The surface covered by this binder lay where helices met an exposed β-strand, with hydrophobic side chains in the middle and acidic ones around the rim. It belonged to a halobacterial output domain-containing protein from Halobacteriales, and the binder was a 91-residue minibinder.

Target sequence, possibly a single domain of the protein: MSEVIRKHDFRSDSLLSPAEAVCTTIAEALADAEGVSPLDIDPLYESVDVDALGRFLDTVDPDDDVSVAFTHGEWAVTVHADGRVVVDGT

Starting binder: GPVPRRTYRVRVRARAKGGKKGKIKIKVTLSDDEDDDDDEEVLVEFELNLKPSRFGTLSITYSITTDKEDAKVRVEVEKDNDDVEVEEVEV

Computed backbone of the complex, before any changes:
């Protein structure tokens, strides 16, 4: 029970910047994994440049097999170009 | 037929030693083996932030369509201080 798959379409909200959309989705996935509010998740900038992540994902084709994985606390976070966020325990 | 799709997997593992934060900048480029000076294409530049004495990992899987059969992917890693240790770079 160490894997959480949270799928939100961080590409569907034209009002959020790419960084805001991906950051929100990651925080929600981590909160689901930990059983807490997204507001209780440690800031993602402690682990990854969220602006760079958002820009990169915005430039790639969502249908390409592109993903970025990084660690945040005890979790392995994988963000896929198609909008999926996977959280797995380390 | 269609131009082949190549998948590149870049993995970087690093940690900040010495009790202060670390940062690494990772630059991934695609180059033609035949002429590898001015033909480089930057695929991504990305930063990984490291808490003191913690490991951080970055994995990027990237698929591109290229007609360059001998294309090379290069990974350059730049550290913000000498106490950052890069332990693994895989392409």
């Amino acid at each position: 029970m160490s894997e959480v798959i949270r799928k939100h379409d961080f590409r569907s909200d034209s009002l959020l910047s790419p960084a805001e959309a991906v950051c929100t989705t990651i925080a929600e996935a981590l909160a689901d994994a930990e059983g807490v509010s997204p507001l209780d998740i440690d800031p993602l900038y402690e682990s990854v440049d969220v602006d760079a992540l958002g820009r990169f994902l915005d430039t790639v084709d969502p249908d390409d097999d592109v993903s970025v994985a990084f660690t945040h606390g005890e979790w392995a976070v994988t963000v896929h170009a198609d909008g999926r966020v996977v959280v797995d325990g380390t | 037929g269609p131009v082949p799709r190549r998948t590149y997997r870049v993995r970087v593992r690093a940690r900040a030693k010495g009790g202060k934060k670390g940062k690494i900048k990772i630059k991934v480029t695609l180059s033609d083996d035949e002429d590898d000076d001015d033909d480089e294409e930057v695929l991504v530049e990305f930063e990984l932030n490291l808490k003191p004495s913690r490991f951080g990992t970055l994995s990027i899987t990237y698929s591109i369509t290229t007609d360059k059969e001998d294309a090379k992917v290069r990974v350059e890693v730049e550290k913000d201080n000498d106490d950052v240790e890069v332990e693994e770079v895989e392409v």

All structures and outcomes described here came from computation, and none was measured in the laboratory.

At the outset, the binder's fourth strand paired with the target's strand through backbone hydrogen bonds, while its third strand lay against the helical region. Each trial altered the baseline, meaning the best design up to that point, and was compared with it.

Trial 1 made two changes in the fourth strand, S59E and S63P. S59 shared a backbone hydrogen bond with target A69, and S63 grazed target D65 and V66. The variant was predicted to bind more tightly and became the baseline. E59 kept the backbone bond, while P63 settled against target D64, D65 and V66. The proline ring may have fitted this loop better, although neither change was tested alone.

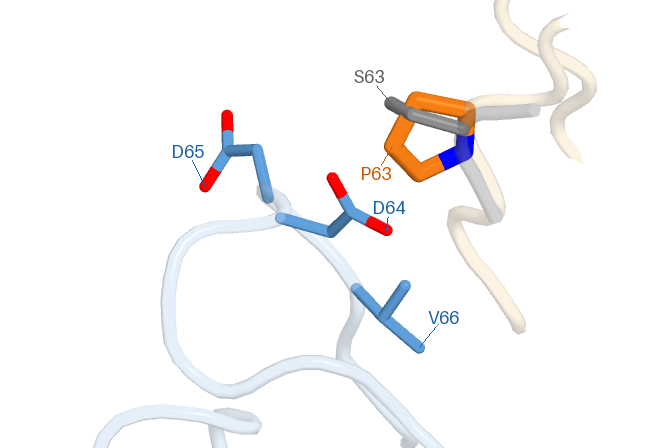
S63P beside target D64, D65 and V66, with the old side chain in gray, the new one in orange and the target's residues in blue. In every panel, a dashed line is a polar contact in that particular model; the discussion ignores those that don't recur across predictions.

Trial 2, Y62S, replaced a fourth-strand tyrosine that rested on target F56. The predicted effect was positive, and the change was kept. The serine only skimmed the target, but binder I60 now reached F56. The large, rigid ring may have kept its neighbours from settling onto the surface.

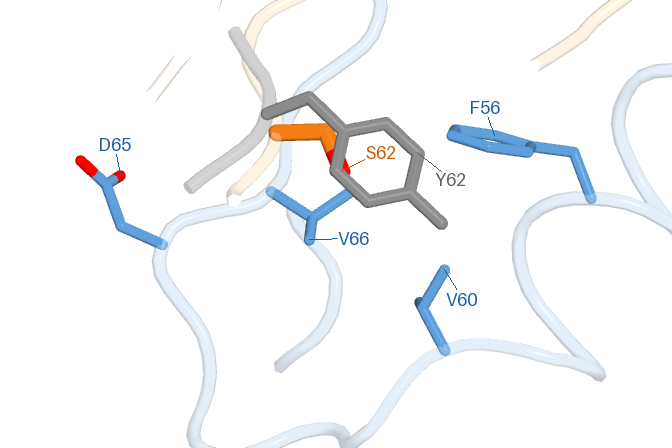
Y62S with target F56, V60, D65 and V66.

Trial 3 tried S62M at the same position, where serine lightly brushed target F56, D65 and V66. Predicted binding was about the same, so serine stayed. Methionine made fuller contact with F56, while binder K51 stopped leaning on target E46. A flexible hydrophobic chain apparently fitted here without offering a net advantage.

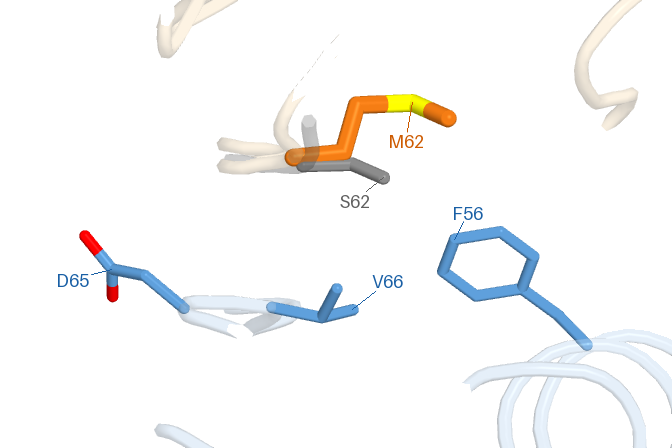
S62M with target F56, D65 and V66.

In trial 4, E59Y put an aromatic ring on the fourth-strand residue that paired with target A69. This design was predicted to bind more weakly and was set aside. Y59 preserved that pairing, but the backbone bond between binder T57 and target T71 disappeared, suggesting that the ring disturbed the neighbouring stretch of strand.

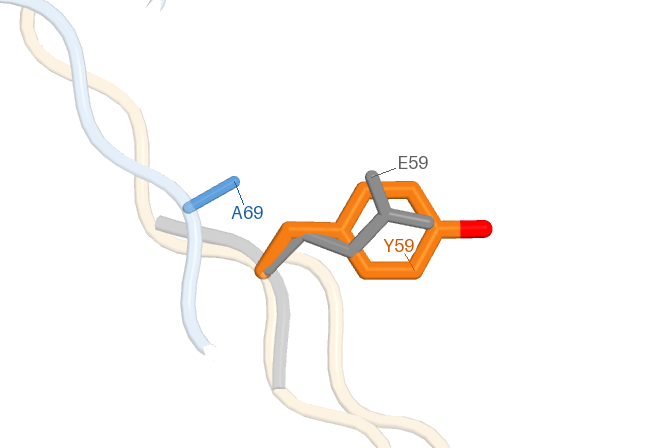
E59Y next to target A69.

Trial 5 combined F46L and T61N. F46, in the third strand, sat among target A52, L53, F56 and V68, and T61, in the fourth, paired with the backbone of target S67. Tighter binding was predicted, and both changes were carried forward. L46 retained contact with A52, L53 and V68, and N61 maintained the pairing. Leucine may have suited the hydrophobic patch better than a rigid ring, though its contribution could not be separated from that of N61.

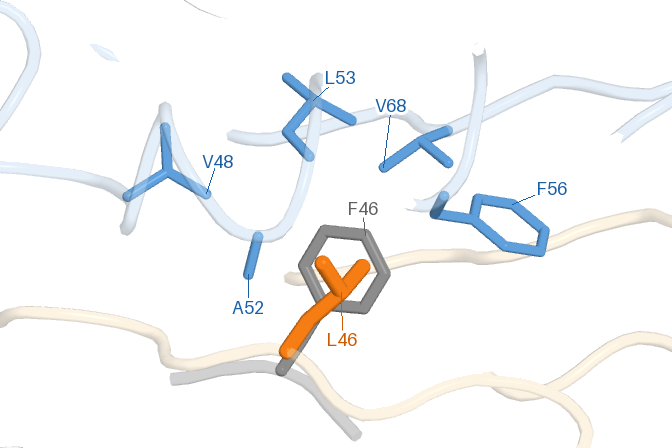
F46L among target V48, A52, L53, F56 and V68.

Trial 6 introduced N49K in the third strand, where asparagine hydrogen-bonded to the backbone of target Y45 and paired with target S47. The predicted effect was neutral, and the baseline stood. Lysine kept those bonds and reached target E46, but binder K51 lost its close fit there and binder E47 lost its backbone bond to target D49. Gains and losses may have cancelled.

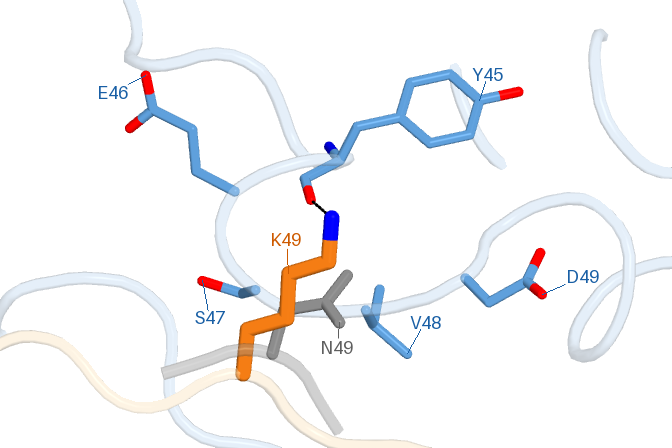
N49K along the target segment from Y45 to D49.

Trial 7 paired S62N with P63T. In the baseline, both fourth-strand residues lay against target V66, and the proline also met target D64. Predicted binding hardly moved, and neither change was kept. N62 gained contact with target F56 as binder I60 lost it, and T63 only grazed the loop, which looked like an even exchange.

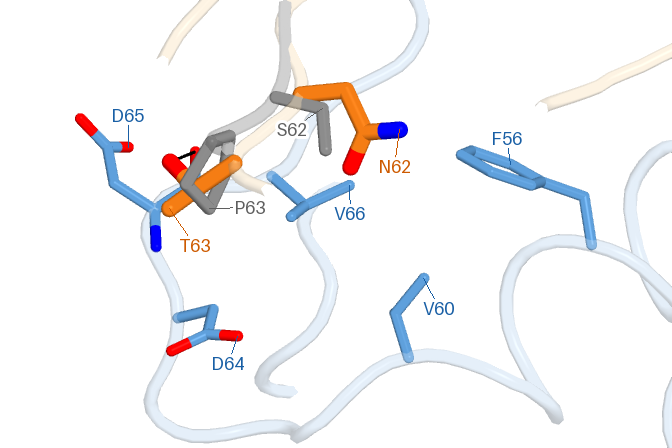
S62N and P63T with target F56, V60, D64, D65 and V66.

Trial 8 brought V44A and E47T to the third strand. V44 touched target F56, while E47 paired with the backbone of target D49, placing two negative side chains close together. The design was predicted to bind more tightly and became the baseline. T47 kept the backbone bond and nestled against D49, and A44 still touched F56. Binder L46 also regained F56, and binder L58 met target V68. Relief of charge repulsion and a closer fit around the small alanine were both plausible causes.

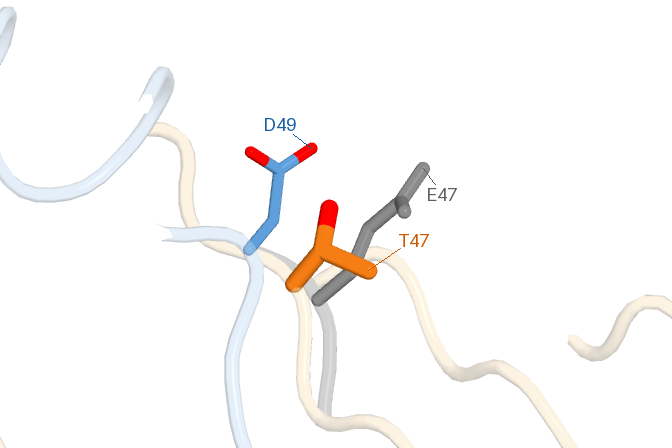
E47T beside target D49.

Trial 9, E78T, altered a fifth-strand residue with no lasting contact with the target. Predicted binding was essentially unchanged, so E78 remained. Threonine made no steady contact either, as might be expected away from the interface.

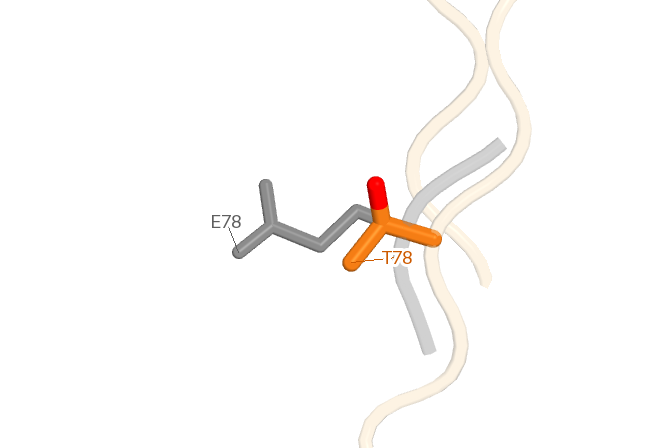
E78T, with no target residue near enough to draw.

Trial 10 combined N49K, at the asparagine bonded to target Y45 and S47, with D67T, at a loop position clear of the target. The pair made no appreciable predicted difference and was dropped. K49 again reached target E46. Binder K51 lost its close fit there but formed a salt bridge with target D42, and binder L46 drew away from target L53 and F56. The lysine seemed to redistribute contacts without improving them.

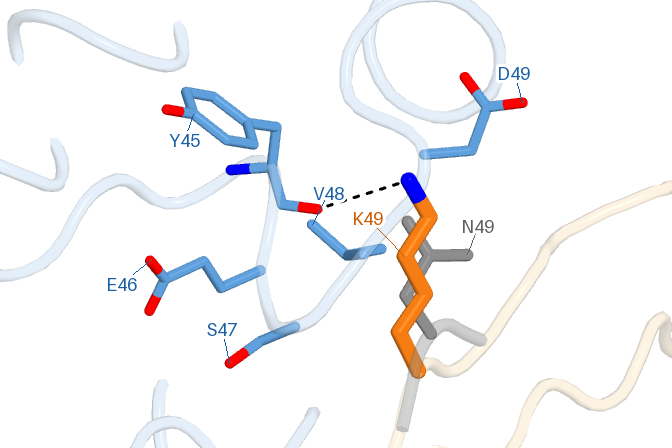
N49K with target Y45, E46, S47, V48 and D49.

Trial 11 shortened adjacent fourth-strand side chains with E59D and I60V. E59 paired with target A69, and I60 lay on target F56. The predicted effect was negligible, leaving the baseline in place. D59 held the backbone bond and V60 touched both F56 and target V68, although binder L58 lost V68 and binder L46 lost target A52. Preserving charge and hydrophobic character probably made these changes tolerable.

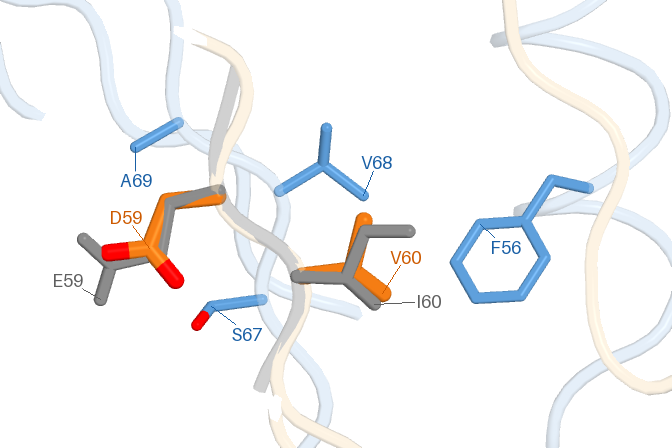
E59D and I60V with target F56, S67, V68 and A69.

Trial 12 tested Y8Q and L43E. Y8, in the first strand, had no steady target contact, and L43, in the third, only skimmed target F56. The predicted effect was negative, and both were discarded. The new residues engaged the target no more than the old ones. Elsewhere, binder L58, I60 and S62 lost contacts, despite gains at V42 and N61. Neither position's own contacts explained the result, though replacing bulky residues with polar ones may have shifted the binder's sheet.

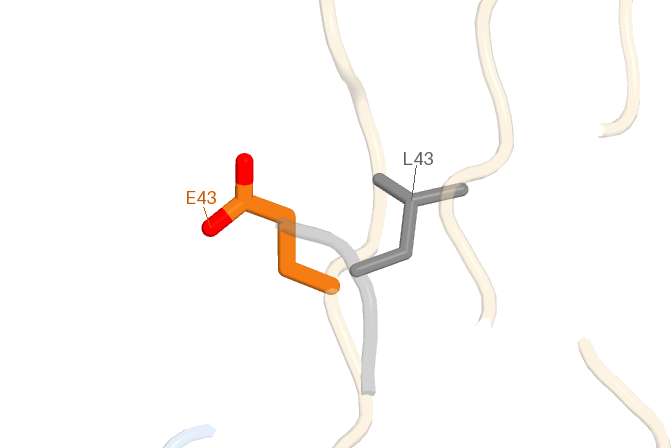
L43E, with no target residue within drawing distance.

Trial 13 made the changes R5I and L46K. R5, in a loop, formed a salt bridge with target D64, and L46 sat among target A52, L53, F56 and V68. The variant was predicted to bind far more weakly and was rejected. It could not be placed reliably on the target, so its contacts were unknown. Putting a charge into a hydrophobic patch is usually costly, but removing the salt bridge may also have mattered.

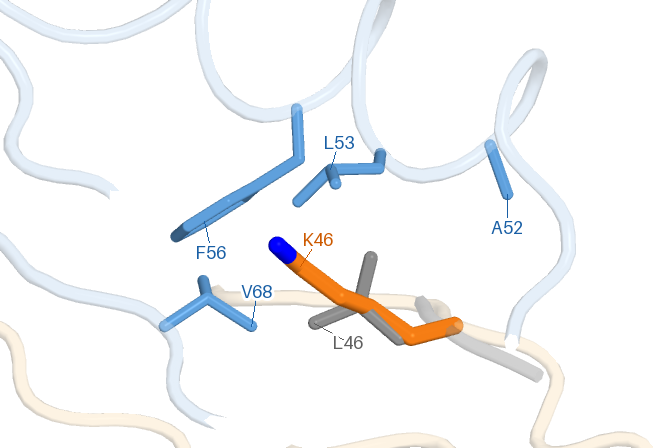
L46K, overlaid on the baseline's pose, with target A52, L53, F56 and V68.

Trial 14 joined N49K to P63L. N49 bonded to target Y45 and S47, and P63 rested on target D64 and V66. Predicted binding stayed level, and the baseline was retained. The contacts around K49 shifted much as in trial 10, while L63 kept D64 but lost V66. Proline was apparently not essential at this position.

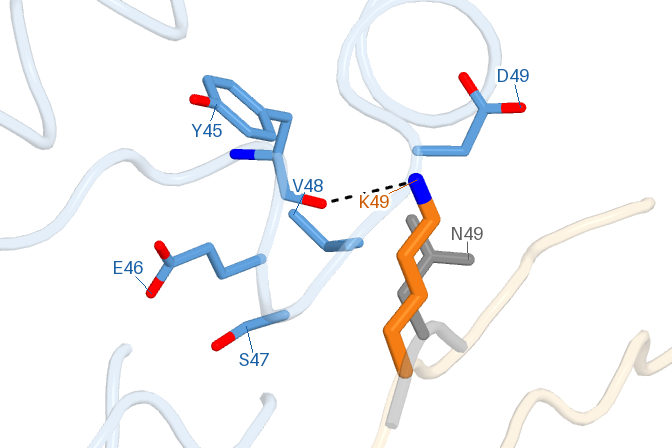
N49K against target residues Y45 through D49.

In trial 15, K68D reversed the charge of a loop residue that had no stable target contact. The predicted effect was neutral, and the change was not adopted. Binder P63 lost contact with target V66, but D68 itself was probably too far from the target for its charge to count.

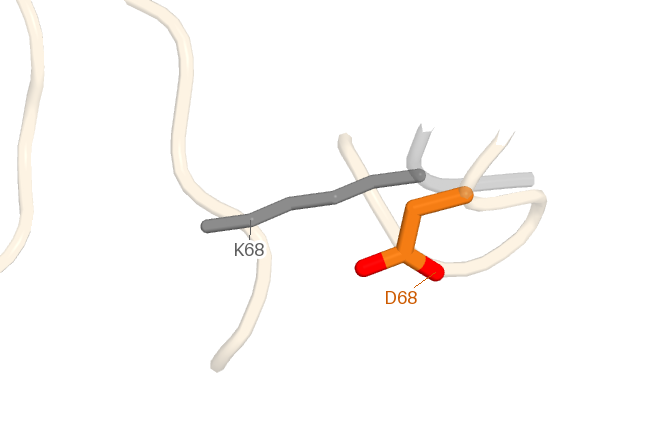
K68D, with no target residue close enough to show.

Trial 16 placed L43K and A44F in the third strand, where L43 brushed target F56 and A44 sat against it. Weaker binding was predicted, so neither was kept. F44 reached F56 and target V68, while binder L46 lost both and binder T47 loosened against target D49. The ring may have crowded out the leucine, although K43 could have contributed too.

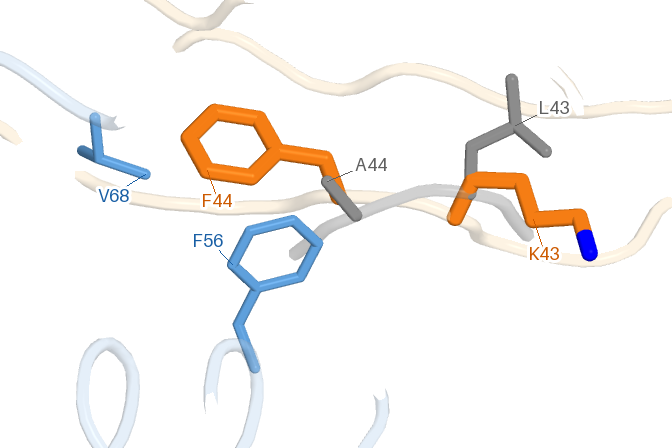
L43K and A44F with target F56 and V68.

Trial 17 combined L58A and E59D in the fourth strand. L58 touched target V68, and E59 paired with target A69. The predicted effect was negative, and the baseline held. D59 kept its bond, but A58 only grazed A69, and binder L46 and I60 both lost hydrophobic contacts. Since E59D had been tolerated alongside I60V, losing the leucine's bulk was the likelier cause.

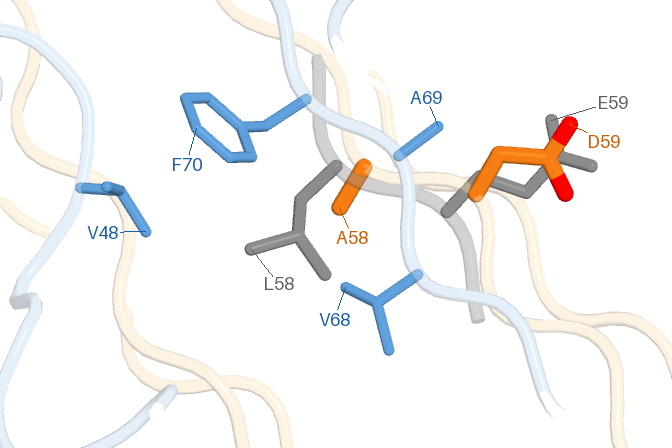
L58A and E59D with target V48, V68, A69 and F70.

Trial 18 tried T47R and T57M, at strand residues that paired with the backbones of target D49 and T71, respectively. The design was predicted to bind about as tightly as the baseline and was not taken forward. Both pairings survived, R47 added a salt bridge to D49, and M57 lay against T71. The cost of immobilising long side chains may have offset these gains.

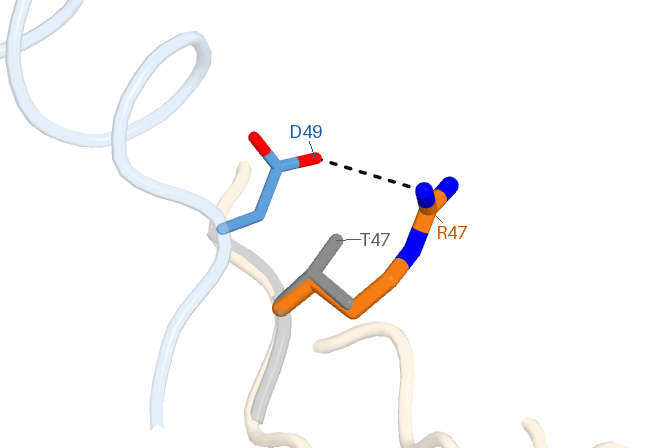
T47R beside target D49.

Trial 19 introduced N61Q and T65K. N61 paired with target S67, and T65, in the following loop, lightly touched target D64. There was little predicted change, and neither was adopted. Q61 kept the pairing and K65 formed a salt bridge with D64, while binder P63 slipped off target V66. A salt bridge at the rim, competing with water, may have been worth little.

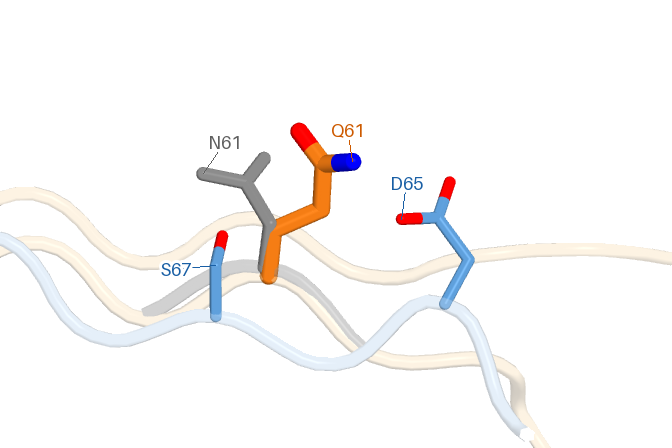
N61Q with target D65 and S67.

The best design overall came from trial 8 and carried V44A, F46L, E47T, S59E, T61N, Y62S and S63P. Its interface was modelled with confidence, and it was predicted to bind far more tightly than the starting binder.

Final binder: GPVPRRTYRVRVRARAKGGKKGKIKIKVTLSDDEDDDDDEEVLAELTLNLKPSRFGTLEINSPITTDKEDAKVRVEVEKDNDDVEVEEVEV

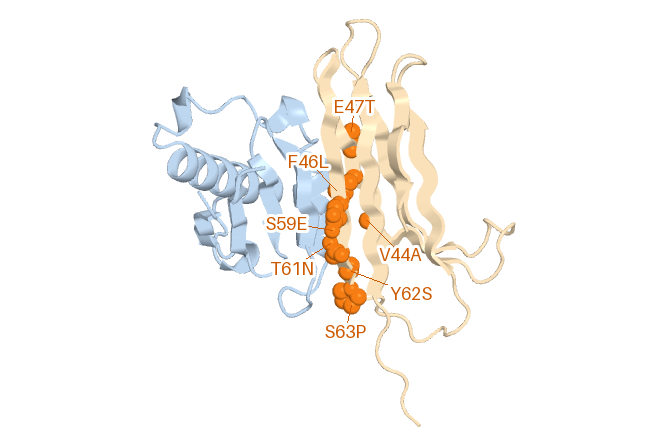
The final complex, with the target in pale blue, the binder in pale orange and the side chains that differ from the start as orange spheres.

Against this target, the predictions favored a hydrophobic centre flanked by backbone pairing. Binder T57, E59 and N61 paired with target T71, A69 and S67, while binder T47 and N49 paired with target D49 and S47. These positions accepted several side chains, although tyrosine at 59 was disfavored, and the best designs had no negative charge facing target D49.

In the centre, the favored arrangement was leucine at binder position 46 against target A52, L53, F56 and V68, supported by a small residue at 44, leucine at 58, and isoleucine or valine at 60. Position 62 suited a small or flexible side chain, with proline a good fit at 63. At the rim, binder R5 and K51 formed salt bridges with target D64 and E46, but further positive charges brought no predicted gain. The predictions argued against tyrosine at 62 and, on the less certain evidence of paired changes, against a charge at 43 or 46, a large ring at 44 and alanine at 58.